Ribosomal protein bL21 from Mycoplasmatota, part of the large subunit, poses a problem of mixed chemistry. The site considered here lies mostly on beta strands, where nonpolar side chains sit among acidic and basic ones, and any polar group that a binder buries needs a partner to replace the water it loses.

The target sequence is: MFAIIETGGKQYRVQENDVLYIERLVADENSEVVFDKVLMLNDKIGSPYVEGAKVKALVEKHGKNKKIIVYKYKSKKNYHKKQGHRQPYTKVQITAIEG

The starting binder, a 126-residue nanobody, is: EVQLVESGGGLVQPGGSLRLSCAASGRTSSLYSMAWYRQAPGKGRELVAGITRDGIPIYADSVKGRFTISRDNAKNTLYLQMNSLRPEDTAVYYCAANTRRIIGAPYLFEDDFDYWGQGTLVTVSS

The predicted pose of the binder on its target:
């Protein structure tokens, strides 16, 4: 059983027990979150979401990673610089797919 | 349970080569990704290379072009071919494996690996 969920403006194809790194959620570590923006559940296609479908996950941790290379365009003496911005993320484990 | 045992470490001169092996045993059918990490004296443990079940490799910039990771799923064995070795490659090399599929991660995070070997020492010195 798989689902396609939408969170943080991105789409993820998930199965039970997958670990998923997503845009930071407002949730405590070791708490359950529910994704109800389910675009597809097996062969059910949402319009835009599959009604009554939900994907449950356990929040394992929050963190930051180096994600973005930012060009500096200002000085003619400075060619392109790479700057890393640490992007917030939430790590979850998919515990159930229902619907 | 999965157990990982590294071998192939030793003393080698700069410019030399070594091949590390990591034999996996136990419930190996549940393994997804495997990786080599290393820890130099007084430093944190860092990723060297990783490889997915499908054979897709990822390398740290410091070893790209010199090291080759591979795995033999039939033998449950992970390999690291290390060529053009440098003194800064001196470290204890650890084999790691996970049992969960990881989606959306920008690189292989150390805390996503559930199983670790005891390490094998590689010394690159003239």

Numbering runs sequentially along each chain and follows no antibody scheme. All structures and effects on binding are computed, so they are plausible estimates and not measurements.

The binder begins by engaging the target through its third complementarity-determining loop, CDR3. Its Arg101 and Ile103 form backbone hydrogen bonds with the target strand carrying Val19 and Tyr21, while neighbouring side chains supply packing and salt bridges. Each mutant is made from and compared with the working design, meaning the best one so far.

## Mutant 1: position 52

Changing threonine 52 to serine likely makes the binder neither tighter nor looser. Neither side chain makes lasting contact with the target from this CDR2 position. The binder's Asp111 loses its salt bridge to target Lys91, with no evident cost. The starting sequence remains the working design.

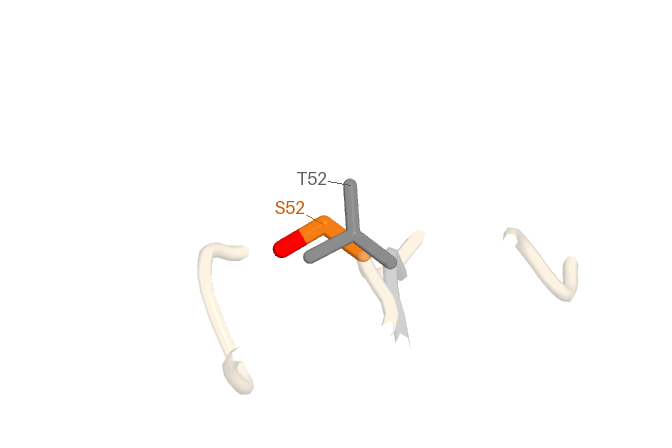
Threonine 52 to serine, with the old side chain gray and the new one orange; target residues, blue in these close-ups, are too distant to appear. Each close-up shows one of several predicted models, with close polar atoms joined by dashes; a bond that most other predictions lack is treated as absent in the text.

## Mutant 2: positions 101, 105 and 107

With arginine 101 to tryptophan, alanine 105 to leucine and tyrosine 107 to serine, the binder is predicted to hold on far more loosely. No reliable bound arrangement emerges. Removing the salt bridge from Arg101 to target Asp18 may contribute, but the mutations cannot be judged separately.

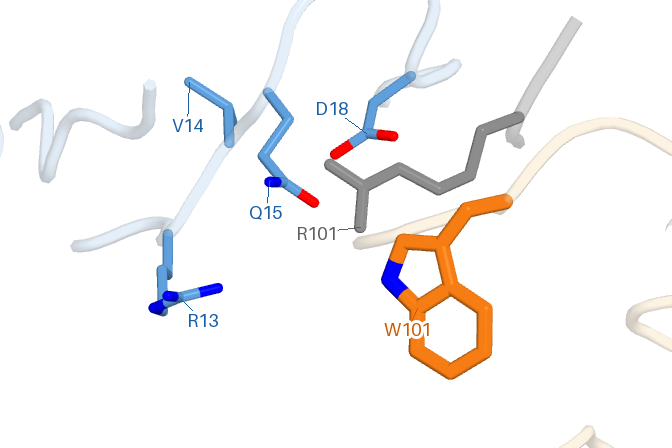
Arginine 101 to tryptophan, beside target Arg13, Val14, Gln15 and Asp18.

## Mutant 3: positions 105, 106 and 111

Calculations indicate that alanine 105 to isoleucine, proline 106 to aspartate and aspartate 111 to glutamate together favor complex formation. Ile105 offers target Tyr21 a larger nonpolar side chain, while Asp106 gives up the proline's contact with target Asn65. Glu111 keeps the salt bridges to target Lys61 and Lys91 and, being longer, also rests against Lys61. Better packing is a plausible reason, though no single mutation can take the credit. All three enter the working design.

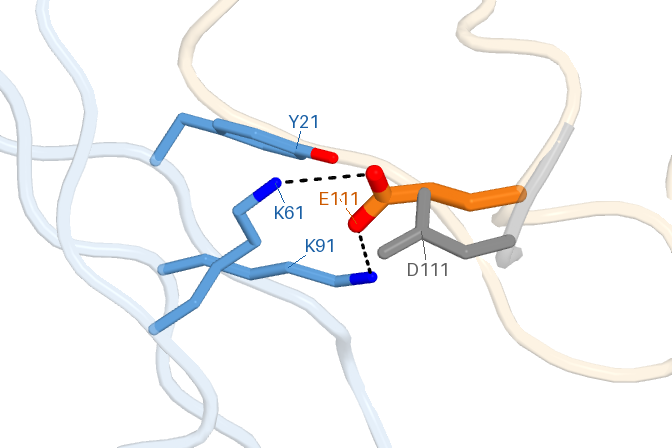
Aspartate 111 to glutamate, with target Tyr21, Lys61 and Lys91.

## Mutant 4: positions 103, 104 and 107

Changing isoleucine 103 to asparagine, glycine 104 to valine and tyrosine 107 to aspartate likely makes a far looser binder. In the working design, Ile103 nestles against target Val14, Asp18 and Leu20, and Gly104 grazes target Tyr12 and Tyr21. The mutant cannot be placed with confidence, so lost nonpolar contact and crowding are only possible explanations.

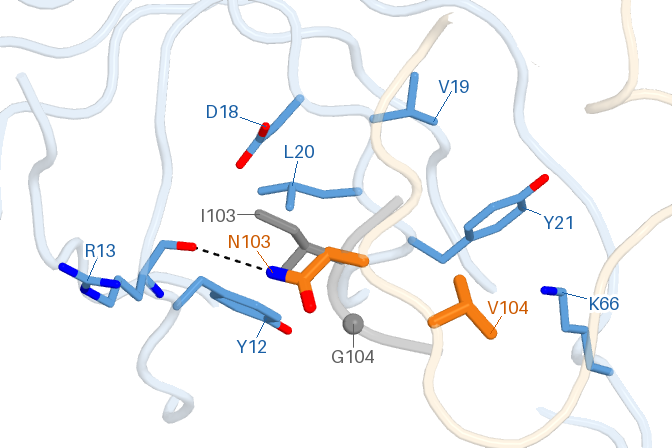
Isoleucine 103 to asparagine and glycine 104 to valine, near target Tyr12, Asp18, Leu20 and Tyr21.

## Mutant 5: positions 106, 109 and 111

After aspartate 106 to leucine, phenylalanine 109 to proline and glutamate 111 to aspartate, the modelled grip is looser. Leu106 finds no steady partner, and Pro109 still meets target Tyr21, though without an aromatic ring. The shorter Asp111 keeps only a salt bridge to target Lys61, and the binder's Ile102 loses touch with target Val19. The cost may be shared among these changes.

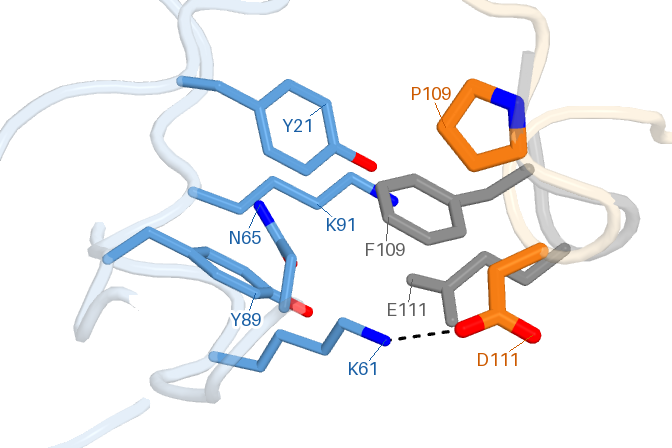
Glutamate 111 to aspartate and phenylalanine 109 to proline, with target Tyr21, Lys61, Tyr89 and Lys91.

## Mutant 6: position 104

Glycine 104 to asparagine is calculated to disfavor complex formation. Asn104 gains a hydrogen bond to the backbone of target Tyr21, but the binder's Ile103 loses its own backbone bond to that residue, and Ile105 no longer leans on it. Making room for a side chain apparently disturbs the neighbours more than the new bond repays.

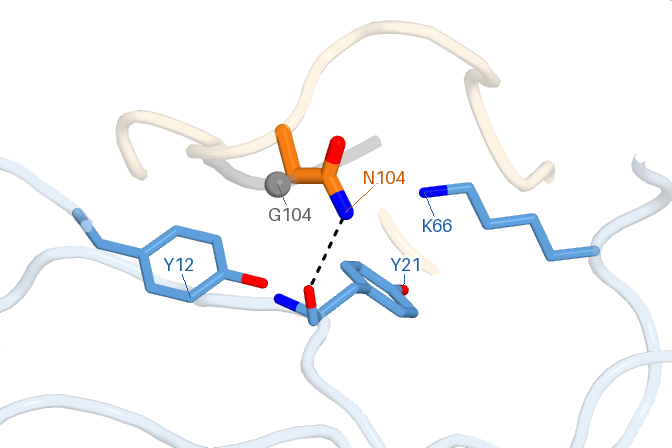
Glycine 104 to asparagine, near target Tyr12, Tyr21 and Lys66.

## Mutant 7: position 111

Changing glutamate 111 to serine likely gives a looser binder than the working design. Short, neutral serine only brushes target Lys61 and Lys91, where glutamate forms salt bridges. This single mutation suggests that the lysines reward an acid long enough to reach them.

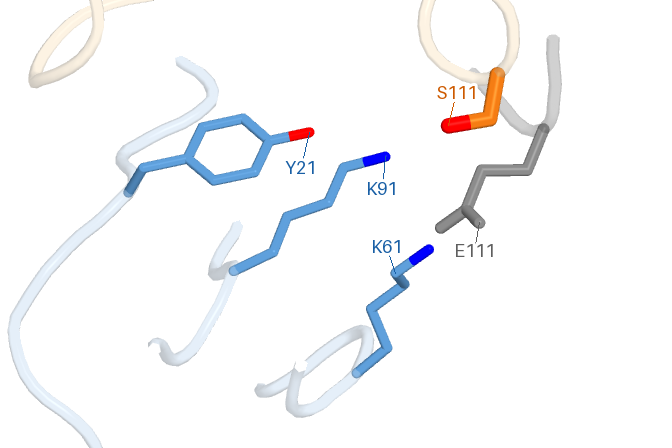
Glutamate 111 to serine, with target Tyr21, Lys61 and Lys91.

## Mutant 8: position 104

After glycine 104 to tyrosine, the binder is expected to hold the target far more loosely. The tyrosine lies against target Tyr12 and Leu20 and hydrogen bonds to the backbone of target Arg13. However, the binder shifts, and its Arg100 and Arg101 lose their respective hydrogen bonds to target Gln93 and Arg13. As with asparagine, new contacts seem to come at the expense of the overall fit.

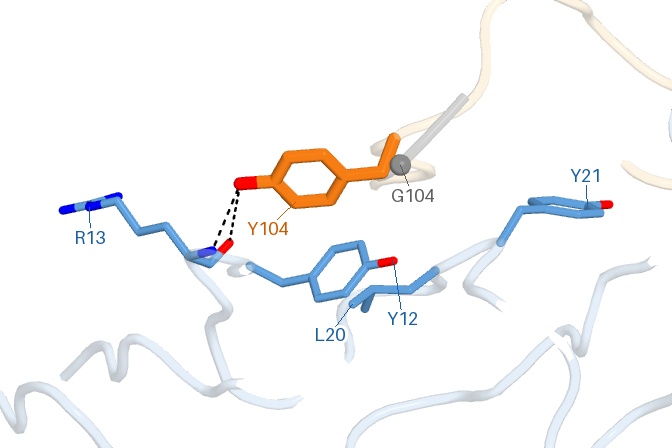
Glycine 104 to tyrosine, among target Tyr12, Arg13, Leu20 and Tyr21.

## Mutant 9: positions 102, 103 and 111

Calculations indicate that isoleucine 102 to methionine, isoleucine 103 to glutamine and glutamate 111 to lysine strongly disfavor the complex. The two isoleucines normally cover the target strand from Asp18 to Tyr21. The new contacts are too uncertain to read, but a polar residue at 103 and a positive charge facing target Lys61 and Lys91 are both plausible liabilities.

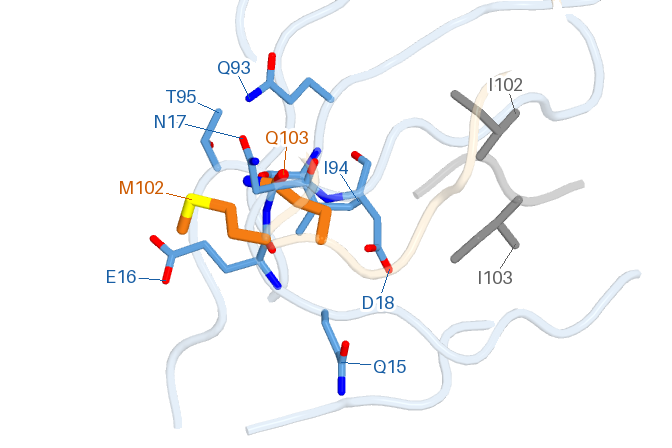
Isoleucine 103 to glutamine and isoleucine 102 to methionine, overlaid on the working design's pose near target Gln15, Asn17, Asp18 and Gln93.

## Mutant 10: positions 103, 104 and 105

Changing isoleucine 103 to lysine, glycine 104 to aspartate and isoleucine 105 to tyrosine likely makes the binder far looser. Lys103 reaches the backbone of target Arg13 but gives up contact with target Val14 and the backbone bond to Tyr21. Neither Asp104 nor Tyr105 engages the target steadily. The binder shifts and picks up contacts elsewhere, including target Gln15 and Val70, which apparently fail to compensate.

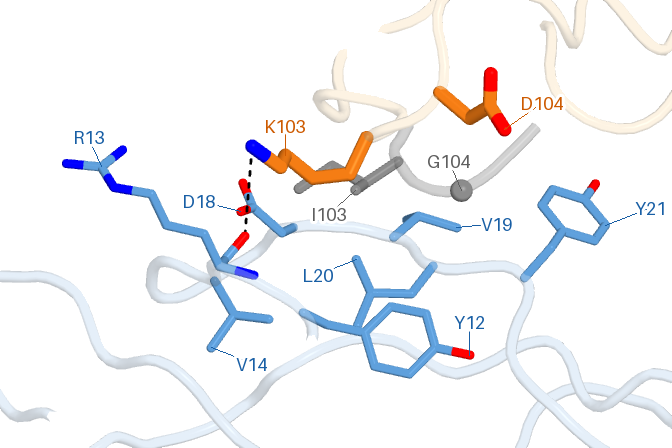
Isoleucine 103 to lysine and glycine 104 to aspartate, with target Arg13, Val14, Asp18, Leu20 and Tyr21.

## Mutant 11: position 52

With threonine 52 to serine, now in the updated background, the predicted hold is about as tight as the working design's. The position again has no steady target partner, and threonine stays.

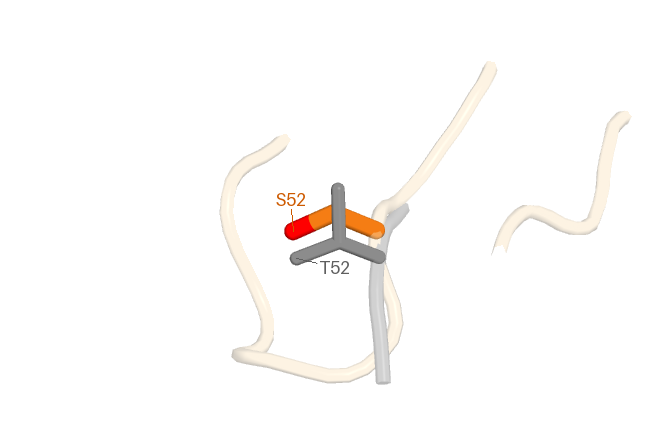
Threonine 52 to serine, with no target residue near enough to show.

## Mutant 12: positions 103, 107 and 111

Isoleucine 103 to asparagine, tyrosine 107 to tryptophan and glutamate 111 to tyrosine are together computed to disfavor binding. Asn103 preserves the backbone pairing but loses target Val14. It bonds to the backbone of target Arg13, while the binder's Arg101 ceases to. Trp107 only skims target Lys66 and Lys67. Tyr111 stays against target Lys61 and trades the salt bridges for a hydrogen bond to target Tyr89, possibly a poor exchange.

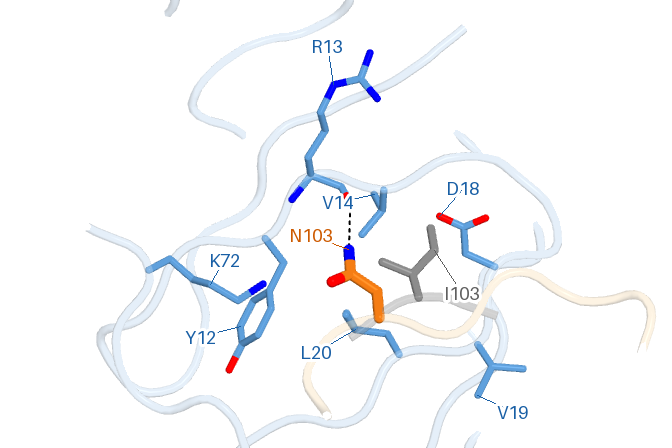
Isoleucine 103 to asparagine, near target Arg13, Val14, Asp18, Val19 and Leu20.

## Mutant 13: position 101

Changing arginine 101 to asparagine likely loosens binding. Asn101 still touches target Asp18 and pairs with the backbone of target Val19. It lacks the salt bridge to Asp18 and the hydrogen bond to the backbone of target Arg13, suggesting that arginine's charge and reach matter. A new contact between binder Asp106 and target Ile69 does not appear to make up the difference.

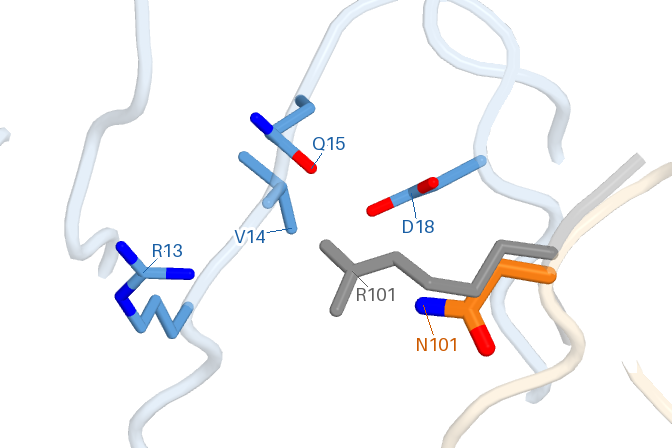
Arginine 101 to asparagine, beside target Arg13, Val14, Gln15 and Asp18.

## Mutant 14: positions 100, 106 and 109

After arginine 100 to histidine, aspartate 106 to asparagine and phenylalanine 109 to methionine, the binder is predicted to hold on more loosely. His100 stays against target Val19 but loses the salt bridge to target Glu60 and the hydrogen bond to Gln93. Those losses may outweigh any relief from removing a positive charge near target Lys91. Asn106 grazes target Ile68 and Met109 still meets target Tyr21, and either could also contribute.

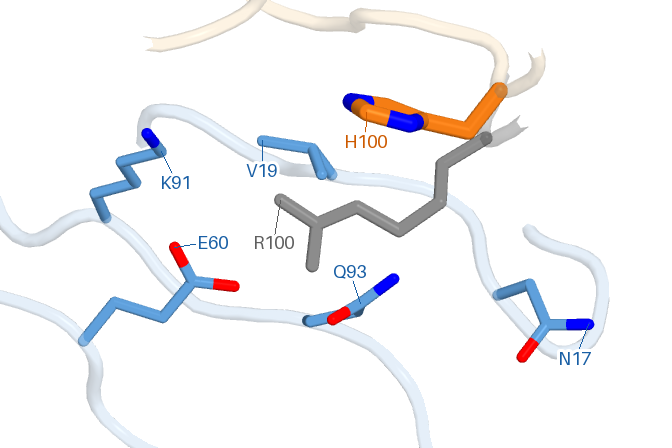
Arginine 100 to histidine, with target Val19, Glu60, Lys91 and Gln93.

## Mutant 15: position 98

Calculations indicate that asparagine 98 to alanine favors complex formation. Neither residue steadily touches the target, and the binder's Ile102 loses its contact with target Val19, so the contacts do not explain the gain. An effect on the shape of CDR3 is possible. Ala98 joins the working design.

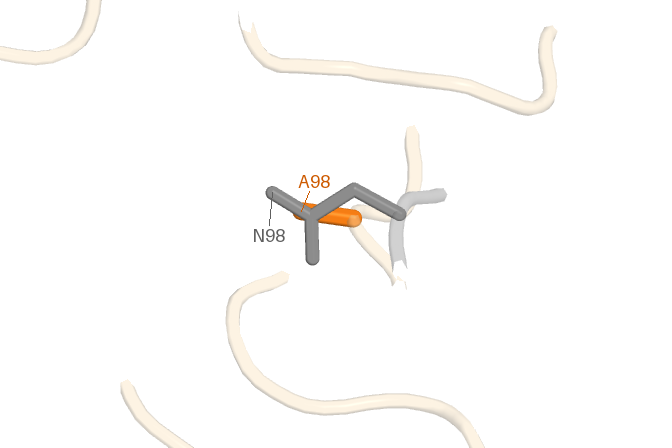
Asparagine 98 to alanine, with no target residue close enough to draw.

## Mutant 16: position 101

Changing arginine 101 to proline likely makes a looser binder than the new working design. Contact with target Asp18 survives, as does a backbone bond to target Val19, which proline can accept through its carbonyl. As with asparagine, the salt bridge to Asp18 and the bond to the backbone of target Arg13 disappear, again pointing to the arginine side chain.

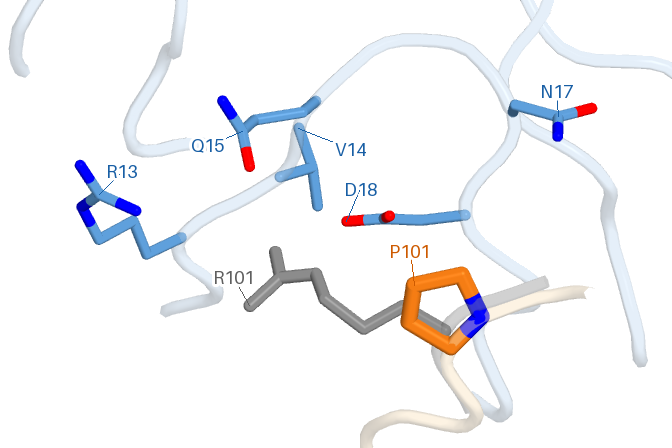
Arginine 101 to proline, near target Arg13, Gln15, Asn17 and Asp18.

## Mutant 17: position 109

After phenylalanine 109 to leucine, the modelled hold is far looser. In the working design Phe109 touches both Tyr21 and Tyr89 of the target, whereas leucine reaches only Tyr21. The binder's Tyr107 also moves from target Lys66 to Asn65, and its Ile102 regains target Val19. An aromatic ring probably fits the tyrosines better. That does not fully explain the size of the loss, since the earlier mutants carrying proline or methionine here suffer less.

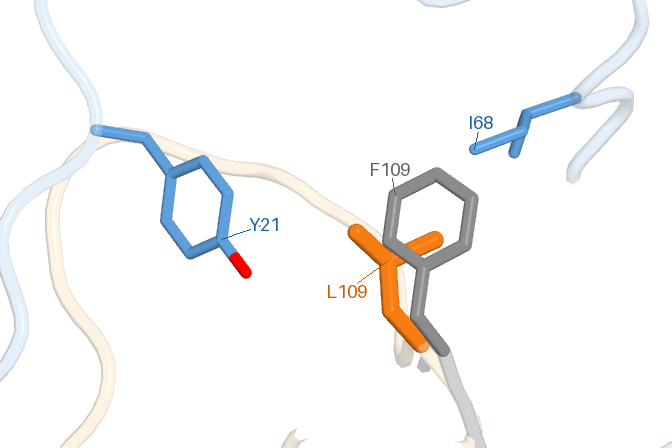
Phenylalanine 109 to leucine, with the previous binder overlaid on the new pose near target Tyr21 and Ile68.

## What the target wants

The best design overall carries asparagine 98 to alanine, alanine 105 to isoleucine, proline 106 to aspartate and aspartate 111 to glutamate. It is predicted to bind far better than the start, with a confidently modelled interface.

Its sequence is: EVQLVESGGGLVQPGGSLRLSCAASGRTSSLYSMAWYRQAPGKGRELVAGITRDGIPIYADSVKGRFTISRDNAKNTLYLQMNSLRPEDTAVYYCAAATRRIIGIDYLFEEDFDYWGQGTLVTVSS

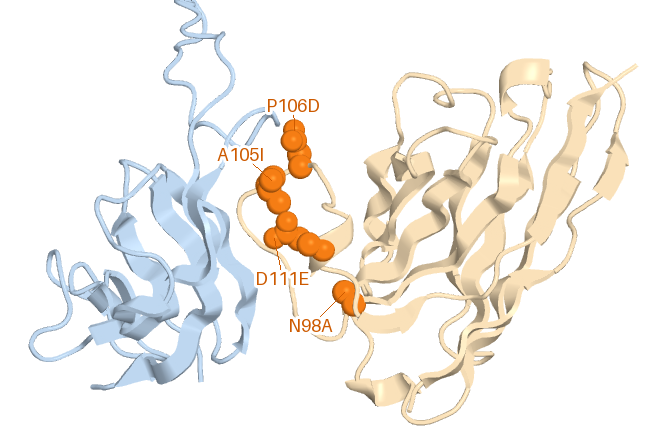
The whole final complex, with the target pale blue, the binder pale orange and the side chains that differ from the start as orange spheres.

The predictions favor a CDR3 that pairs its backbone with target Val19 and Tyr21 through binder positions 101 and 103. Nonpolar side chains cover this pairing, with Ile103 against target Leu20 and Ile102 and Ile105 against Tyr21, although none of these isoleucines is tested alone. Single mutations support glycine at 104 and phenylalanine at 109.

Around this core, the predictions favor complementary charges: binder Arg100 for target Glu60, Arg101 for target Asp18, and Glu111 for target Lys61 and Lys91. The binder's Asp112, never varied, also engages target Lys91 and Tyr21. Away from the contacts, alanine is preferred to asparagine at 98, while threonine and serine serve about equally at 52.

The changes to avoid, according to the predictions, are adding bulk at 104, removing the charge at 101 or 111, replacing the ring at 109 and, less certainly, making 103 polar. A new contact is unlikely to help if it costs the backbone pairing or the polar bonds around it.